User: The target is a bacterial stress-response A/B barrel domain-containing protein: MISHMVLLKCRNDVPEQQLTAMFDALAALVNKIPGLESYCGGENNSPEGIARGYTHAFYMQFADAQSRDNYLPHPDHEVVKKLIAAVLEDCNEPVLVIDF
The starting minibinder is: GILDRLIEEGLDWRKNSGVPLSAALYYAMALLADYMEENGKSKAAIREVIDAFDIWADLETEYDEGSEEERKKLAAAVVVARQQLTETFEANQ

Predicted complex (target, then binder):
């Protein structure tokens, strides 16, 4: 099992509907991409004050490393990357990824 | 034209992948922003077109999700918003 965790710095001028559409598209991939088994995502609501500017996150579970590796070049993932790019803050480190 | 083609590409993604209409339209909007950037348009020009797209996409999504009665009430606004998007895009070419 591979956990794929993605943290995002989204611009504050992005309409809520646009962010919702991005997360709904990510959720829709669970039923289509082989080996992608679960998804959750949303706004960072941590009260601890140490978010370092990361406003949103999503998390995916893959059956194994091969399934995760197959997802990365998948055509639907390429499309979703454009949706993600459209909402990111213009800064040096808008995306942080940890797989485990 | 190019605007219609990019919108159709978003709708094709929905057909093939089952994503919501709103996601398909925001994908088309991202493609349009990329197209304008690749053709040397300013950030201000792109913002103006994207704002018009967002207005139309909101109405189109509401129309798609609406009852028959709601669709009748929204139909004219959808047409006007789509025409405004076209005019705004052409003005920024």
């Amino acid at each position: 099992m591979i956990s794929h965790m993605v943290l995002l710095k989204c611009r504050n001028d992005v309409p809520e509907q646009q962010l919702t559409a991005m997360f709904d598209a990510l959720a829709a991939l669970v039923n289509k991409i082989p080996g992608l088994e679960s998804y959750c995502g949303g706004e960072n609501n941590s009260p601890e004050g140490i978010a370092r500017g990361y406003t949103h996150a999503f998390y995916m579970q893959f059956a194994d490393a091969q399934s995760r590796d197959n997802y990365l070049p998948h055509p639907d993932h390429e499309v979703v990357k454009k949706l993600i790019a459209a909402v990111l803050e213009d800064c040096n480190e808008p995306v942080l990824v940890i797989d485990f | 034209g190019i605007l219609d083609r990019l919108i159709e590409e978003g709708l094709d993604w929905r057909k093939n992948s089952g994503v919501p209409l709103s996601a398909a339209l925001y994908y088309a909007m991202a493609l349009l922003a990329d197209y304008m950037e690749e053709n040397g348009k300013s950030k201000a020009a792109i913002r103006e077109v994207i704002d018009a797209f967002d207005i139309w996409a909101d109405l189109e999504t509401e129309y798609d999700e609406g009852s028959e009665e709601e669709r009748k009430k929204l139909a004219a606004a959808v047409v006007v918003a789509r025409q405004q998007l076209t005019e705004t895009f052409e003005a920024n070419q």
How does it sit?

Reply: All structures and binding outcomes here are computed, not measured, and may be mistaken. On binder helix 1, Trp13 lies against the target's Val79, Val80 and Leu83, while Asn16 and Ser17 hydrogen-bond to target Lys32. The following loop touches target Asp24 and Ala25. On helix 2, Tyr26 rests on target Gln17, Gln18 and Ala21, while binder Tyr27, Leu31 and Asp34 gather around target Lys82.

User: Binder Tyr26 has that resting place, and Asp34 forms a salt bridge with target Lys82. Summarise the binding consequence of p.Tyr26Val/p.Asp34Tyr.

Reply: Greatly reduced predicted binding, with no reliable pose. Losing the ring, the salt bridge or both could be responsible.

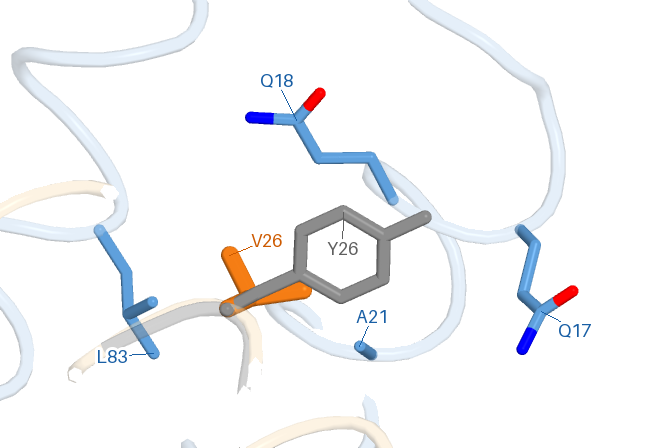
p.Tyr26Val laid onto the earlier pose, with the old side chain gray, the new orange, and target Gln17, Gln18, Ala21 and Leu83 blue. Throughout, dashed lines are the polar contacts of just the one model drawn; some don't hold up in repeat predictions, and the text doesn't count them.

User: Would p.Tyr26Thr alone, replacing that same ring, hurt binding?

Reply: Yes, it's predicted to hurt badly. No dependable pose emerges; threonine is probably too short to cover tyrosine's patch.

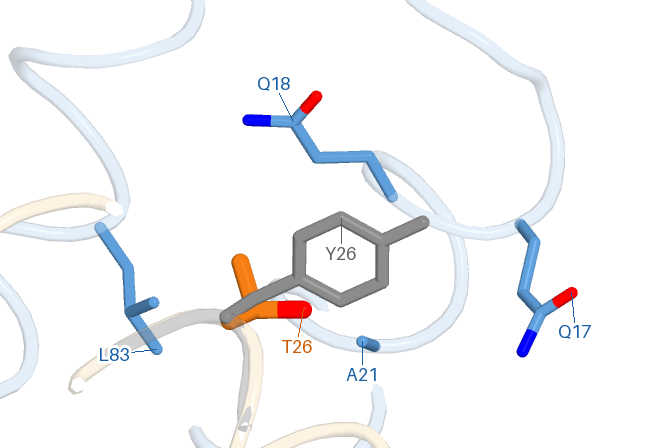
p.Tyr26Thr laid onto the earlier pose beside target Gln17, Gln18 and Ala21.

User: Binder Asp58, on helix 3, grazes target Gln17. Tell me whether p.Asp58Ser binds better or worse.

Reply: Better, as modelled, making this design the current lead. Serine still only grazes Gln17. Elsewhere, binder Tyr27, Met29 and Arg47 gain contacts with target Leu83, Gln18 and Asp13 respectively, while contacts around the binder's loop loosen. The benefit may be indirect.

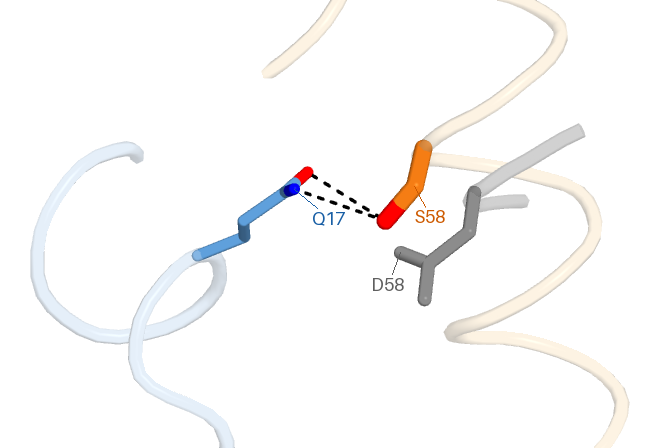
p.Asp58Ser beside target Gln17.

User: Binder Pro20, in the loop, skims target Asp24 and Ala28; Glu60, on helix 3, has no stable contact. What follows from p.Pro20Ala/p.Glu60Leu?

Reply: Much weaker predicted binding. Neither replacement engages the target, and binder Trp13 and Tyr27 leave target Leu83. Proline may brace the loop, but neither mutation is isolated.

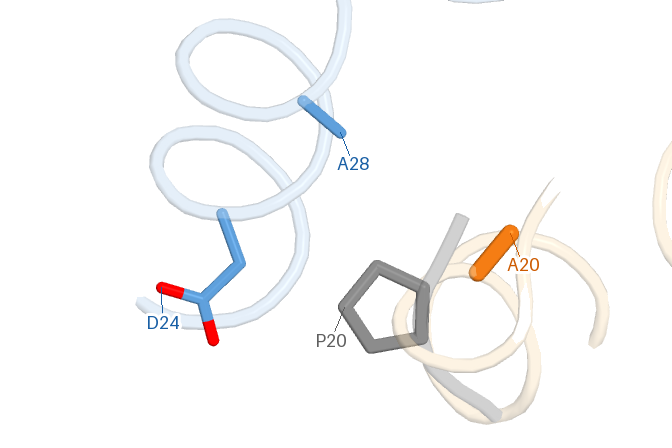
p.Pro20Ala near target Asp24 and Ala28.

User: Binder Ser22, on helix 2, brushes target Ala21 and Asp24. Would p.Ser22Glu hurt?

Reply: Yes, a large loss is expected. Glutamate rests on Ala21 but brings negative charge close to Asp24, suggesting repulsion.

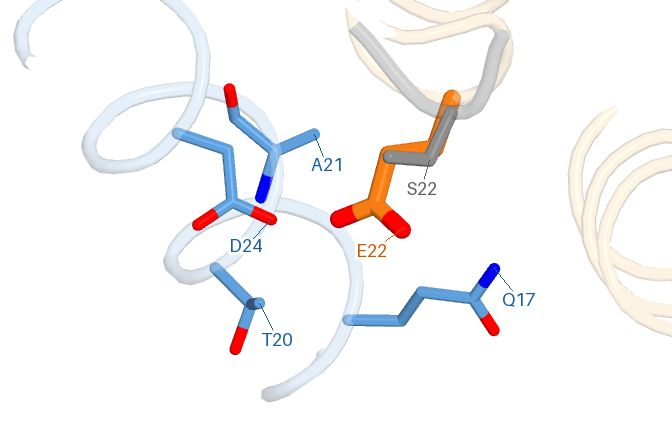
p.Ser22Glu near target Ala21 and Asp24.

User: Binder Tyr26 still covers target Gln17, Gln18 and Ala21. Is p.Tyr26Leu better or worse than the current lead?

Reply: Far worse in the prediction, without a trustworthy pose. Hydrophobic bulk apparently cannot replace the flat, hydroxyl-tipped ring.

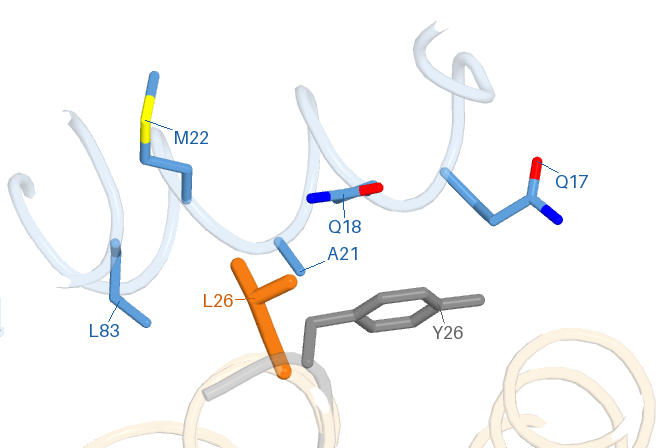
p.Tyr26Leu near target Gln17, Gln18 and Ala21.

User: Binder Ser17 now only skims target Lys32 and Asp76. Summarise the effect of p.Ser17Tyr.

Reply: Sharply reduced predicted binding. The binder's placement becomes uncertain, perhaps because the large ring lacks room.

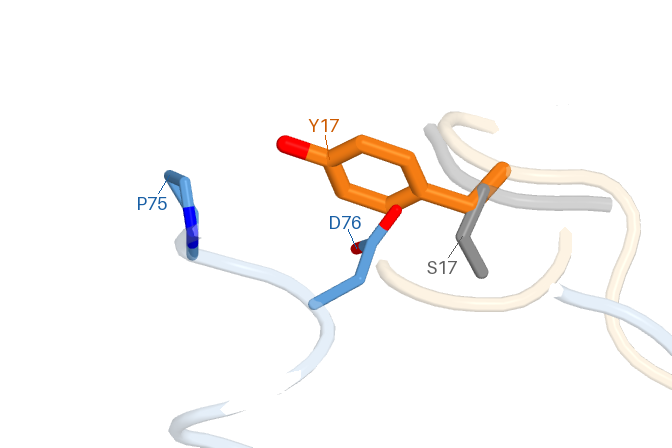
p.Ser17Tyr laid onto the earlier pose near target Pro75 and Asp76.

User: Binder Tyr27 leans on target Val79, Lys82 and Leu83. Would p.Tyr27His hurt?

Reply: Yes, it's predicted to hurt. Histidine keeps only Val79, and binder Asp34 loses its salt bridge. The smaller, more polar ring probably covers this surface less well.

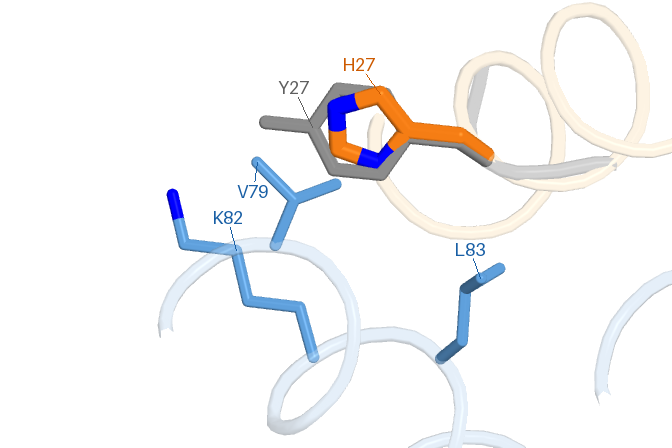
p.Tyr27His beside target Val79, Lys82 and Leu83.

User: Take that tyrosine again, plus binder Arg47 on helix 3, which pairs with target Asp13 near the like-charged target Arg11. Is p.Tyr27Leu/p.Arg47His better or worse?

Reply: Much worse, as computed, with no convincing pose. Lost aromatic packing and lost charge pairing may both contribute.

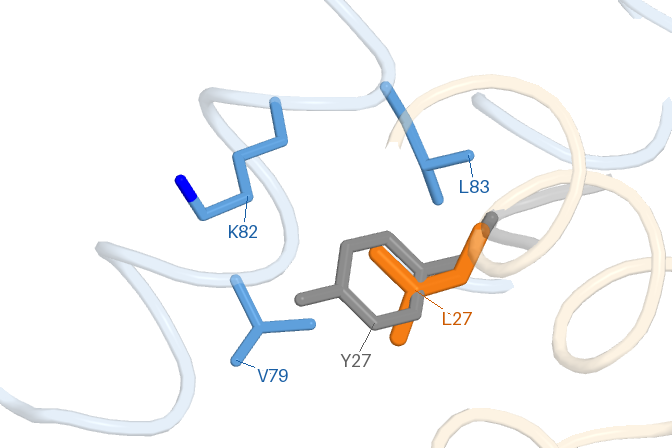
p.Tyr27Leu beside target Val79, Lys82 and Leu83.

User: Binder Trp13 hydrogen-bonds to target Asp76 and covers Val79, Val80 and Leu83. What does p.Trp13Phe do?

Reply: It greatly reduces predicted binding. Of those contacts, only Val79 remains. Phenylalanine lacks tryptophan's breadth and ring NH, so being aromatic seems insufficient.

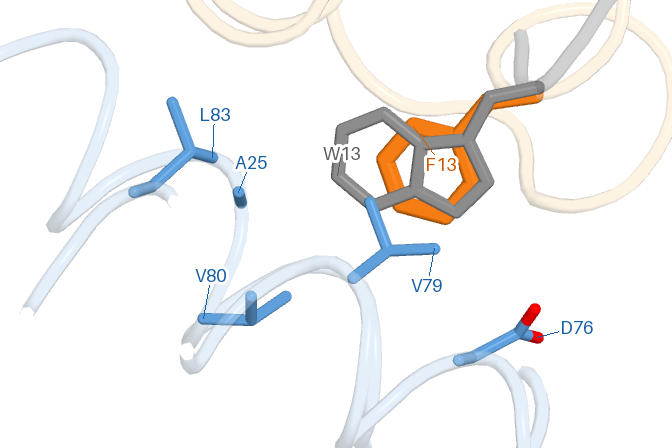
p.Trp13Phe near target Asp76, Val79, Val80 and Leu83.

User: Binder Ala57, on helix 3, makes no lasting target contact. Would p.Ala57Ile hurt?

Reply: No, it's predicted to help, and it joins Ser58 in the current lead. Isoleucine also stays off the target, but binder Tyr26 gains a hydrogen bond to target Gln17 and the loop packing returns, while the contacts gained with Ser58 disappear. Isoleucine may adjust how the binder's helices fit together.

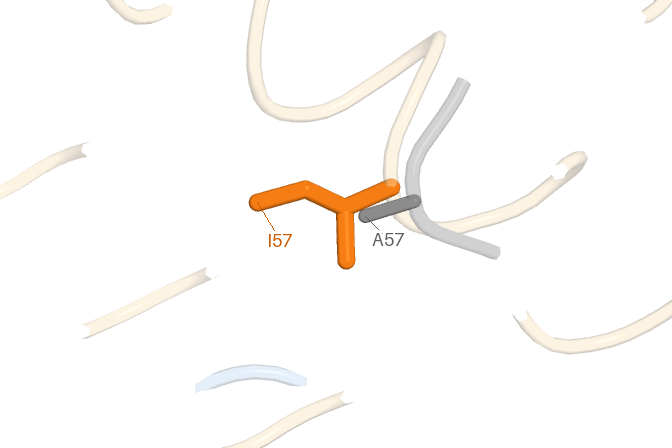
p.Ala57Ile, with no target residue close enough to draw.

User: Binder Trp13 holds its nonpolar patch, and Asp34 pairs with target Lys82. Tell me whether p.Trp13Lys/p.Asp34Tyr binds better or worse.

Reply: Far worse, by prediction. The pose shifts: binder Lys13 approaches target Lys32, and Tyr34 trades the salt bridge for packing against target Glu78 and Val79. Repulsion and lost anchoring are both plausible causes.

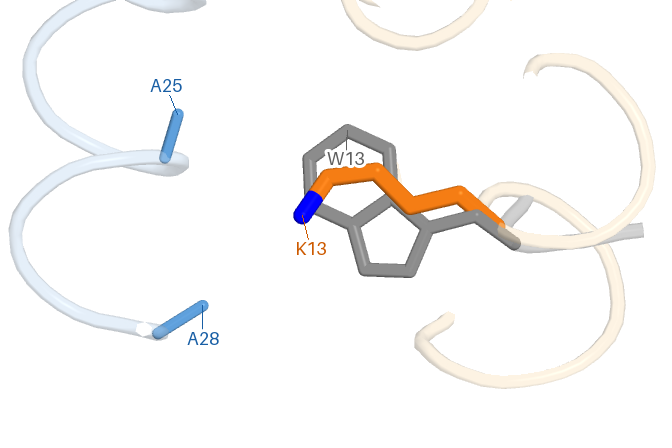
p.Trp13Lys near target Ala25 and Ala28, with the old binder laid onto the new pose.

User: Binder Ser22 brushes target Ala21; Asp54, on helix 3, touches target Pro15 and hydrogen-bonds to Gln17. Summarise p.Ser22Thr/p.Asp54Leu.

Reply: Reduced predicted binding. Threonine reaches Gln17 and leucine keeps Pro15, but the hydrogen bonds from binder position 54 and Arg47's salt bridge vanish. Those polar losses may outweigh the gains, though either mutation could be responsible.

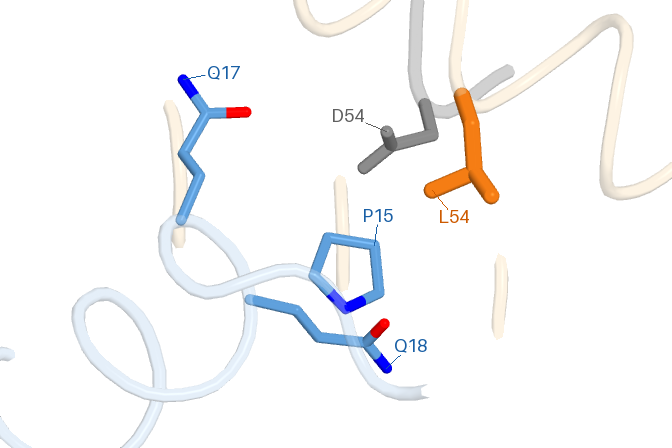
p.Asp54Leu near target Pro15, Gln17 and Gln18.

User: Binder Tyr26 now hydrogen-bonds to target Gln17, and Arg47 pairs with target Asp13. Would p.Tyr26His/p.Arg47His hurt?

Reply: Yes, weaker binding is expected. Both polar links go, although binder His26 still covers target Gln17, Gln18 and Ala21. That suggests a flat ring preserves the packing here.

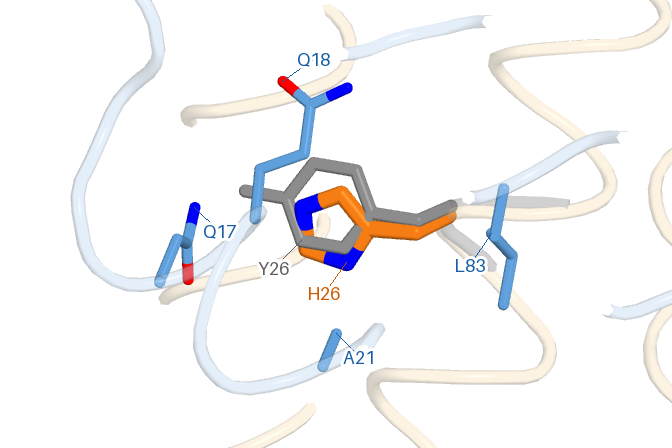
p.Tyr26His beside target Gln17, Gln18 and Ala21.

User: Binder Trp13 spans target Asp76, Val79, Val80 and Leu83, while Ser58 grazes target Gln17. Is p.Trp13Ile/p.Ser58His better or worse?

Reply: Worse, as modelled. Isoleucine retains only Val79, while histidine packs against Gln17 and hydrogen-bonds to it. That gain probably cannot repay the loss of tryptophan, though the effects are not separated.

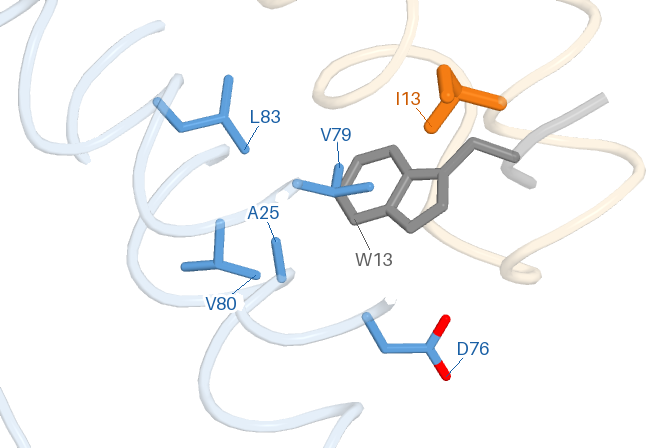
p.Trp13Ile near target Asp76, Val79, Val80 and Leu83.

User: Binder Ala23, on helix 2, sits against target Ala25. What is the consequence of p.Ala23Leu?

Reply: A steep fall in predicted binding. Leucine additionally reaches target Ala21 and Leu83, but binder Trp13 loses target Asp76, Val80 and Leu83. The extra bulk seems to crowd out a more valuable neighbour.

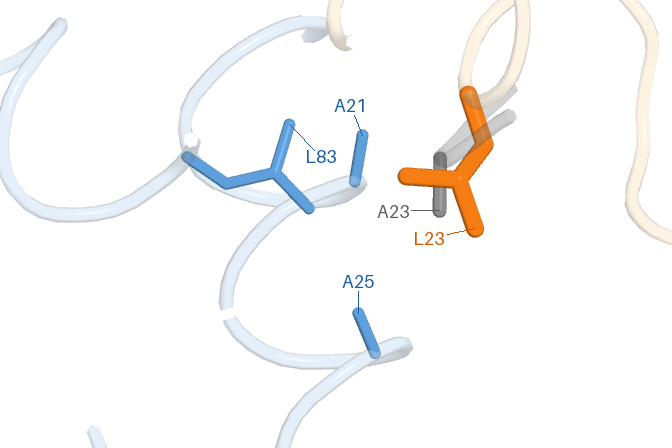
p.Ala23Leu among target Ala21, Ala25 and Leu83.

User: Binder Lys43, on helix 3, has no persistent target partner. Would p.Lys43Glu hurt?

Reply: No, no real effect is predicted. Glutamate finds no partner either, which may be why reversing the charge matters little. The current lead keeps lysine.

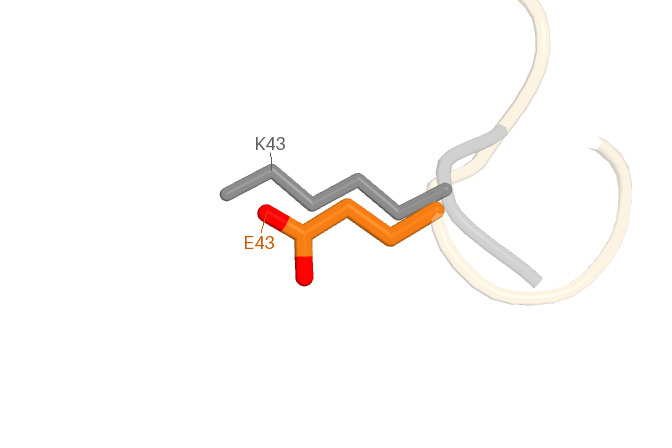
p.Lys43Glu, with no target residue close enough to draw.

User: Binder Met29, on helix 2, lightly touches target Gln18; Ile50, on helix 3, has no regular contact. Is p.Met29His/p.Ile50Thr better or worse?

Reply: Better, by prediction, and both enter the current lead. Neither adds a contact. Binder Leu31 even leaves target Lys82, and Asp54 loses target Pro15 and its side-chain bond to Gln17. The contacts don't explain this gain, and neither mutation can take sole credit.

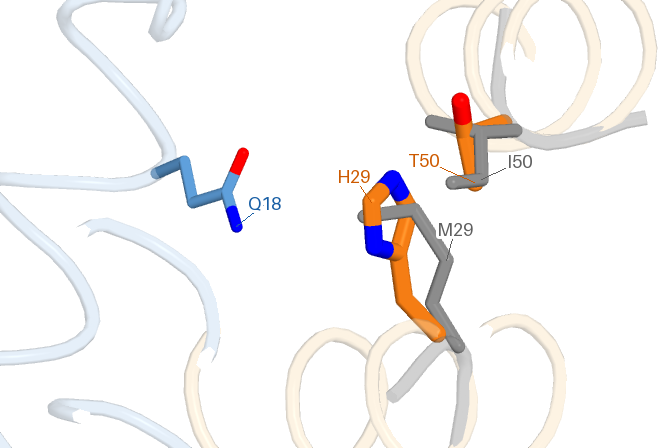
p.Met29His/p.Ile50Thr with target Gln18.

User: Binder Tyr26 still bonds to target Gln17 and covers Gln18 and Ala21. Summarise p.Tyr26Ser.

Reply: Greatly reduced predicted binding, with no settled pose. Serine has a hydroxyl but presumably lacks the ring's reach and surface.

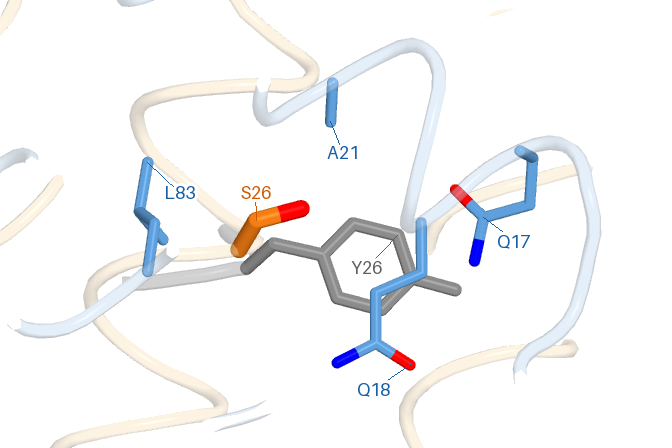
p.Tyr26Ser near target Gln17, Gln18 and Ala21.

User: Which design is best overall?

Reply: The one carrying p.Met29His/p.Ile50Thr/p.Ala57Ile/p.Asp58Ser, with a confidently modelled interface and far better predicted binding than the start: GILDRLIEEGLDWRKNSGVPLSAALYYAHALLADYMEENGKSKAAIREVTDAFDIWISLETEYDEGSEEERKKLAAAVVVARQQLTETFEANQ

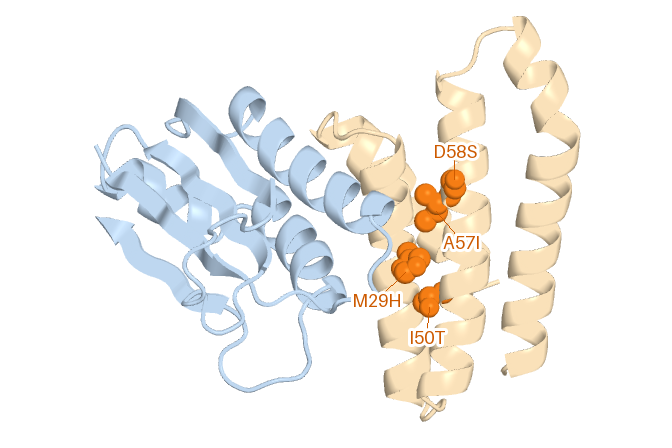
The final complex, with the target pale blue, the binder pale orange and side chains differing from the start as orange spheres.

User: What does this target want from a binder?

Reply: The predictions favor three aromatic anchors. Binder Trp13 covers target Val79, Val80 and Leu83 and bonds to Asp76; binder Tyr26 lies across target Gln17, Gln18 and Ala21; binder Tyr27 meets target Val79 and Lys82. Around them, binder Asp34 and Arg47 complement target Lys82 and Asp13, although neither is mutated alone.

They also favor small side chains at binder positions 17, 22 and 23, and possibly proline at 20. Gains come from the edge of the interface or beyond: Ser58, Ile57, and His29 with Thr50. They disfavor shrinking the anchors, crowding the tryptophan and placing negative charge beside target Asp24.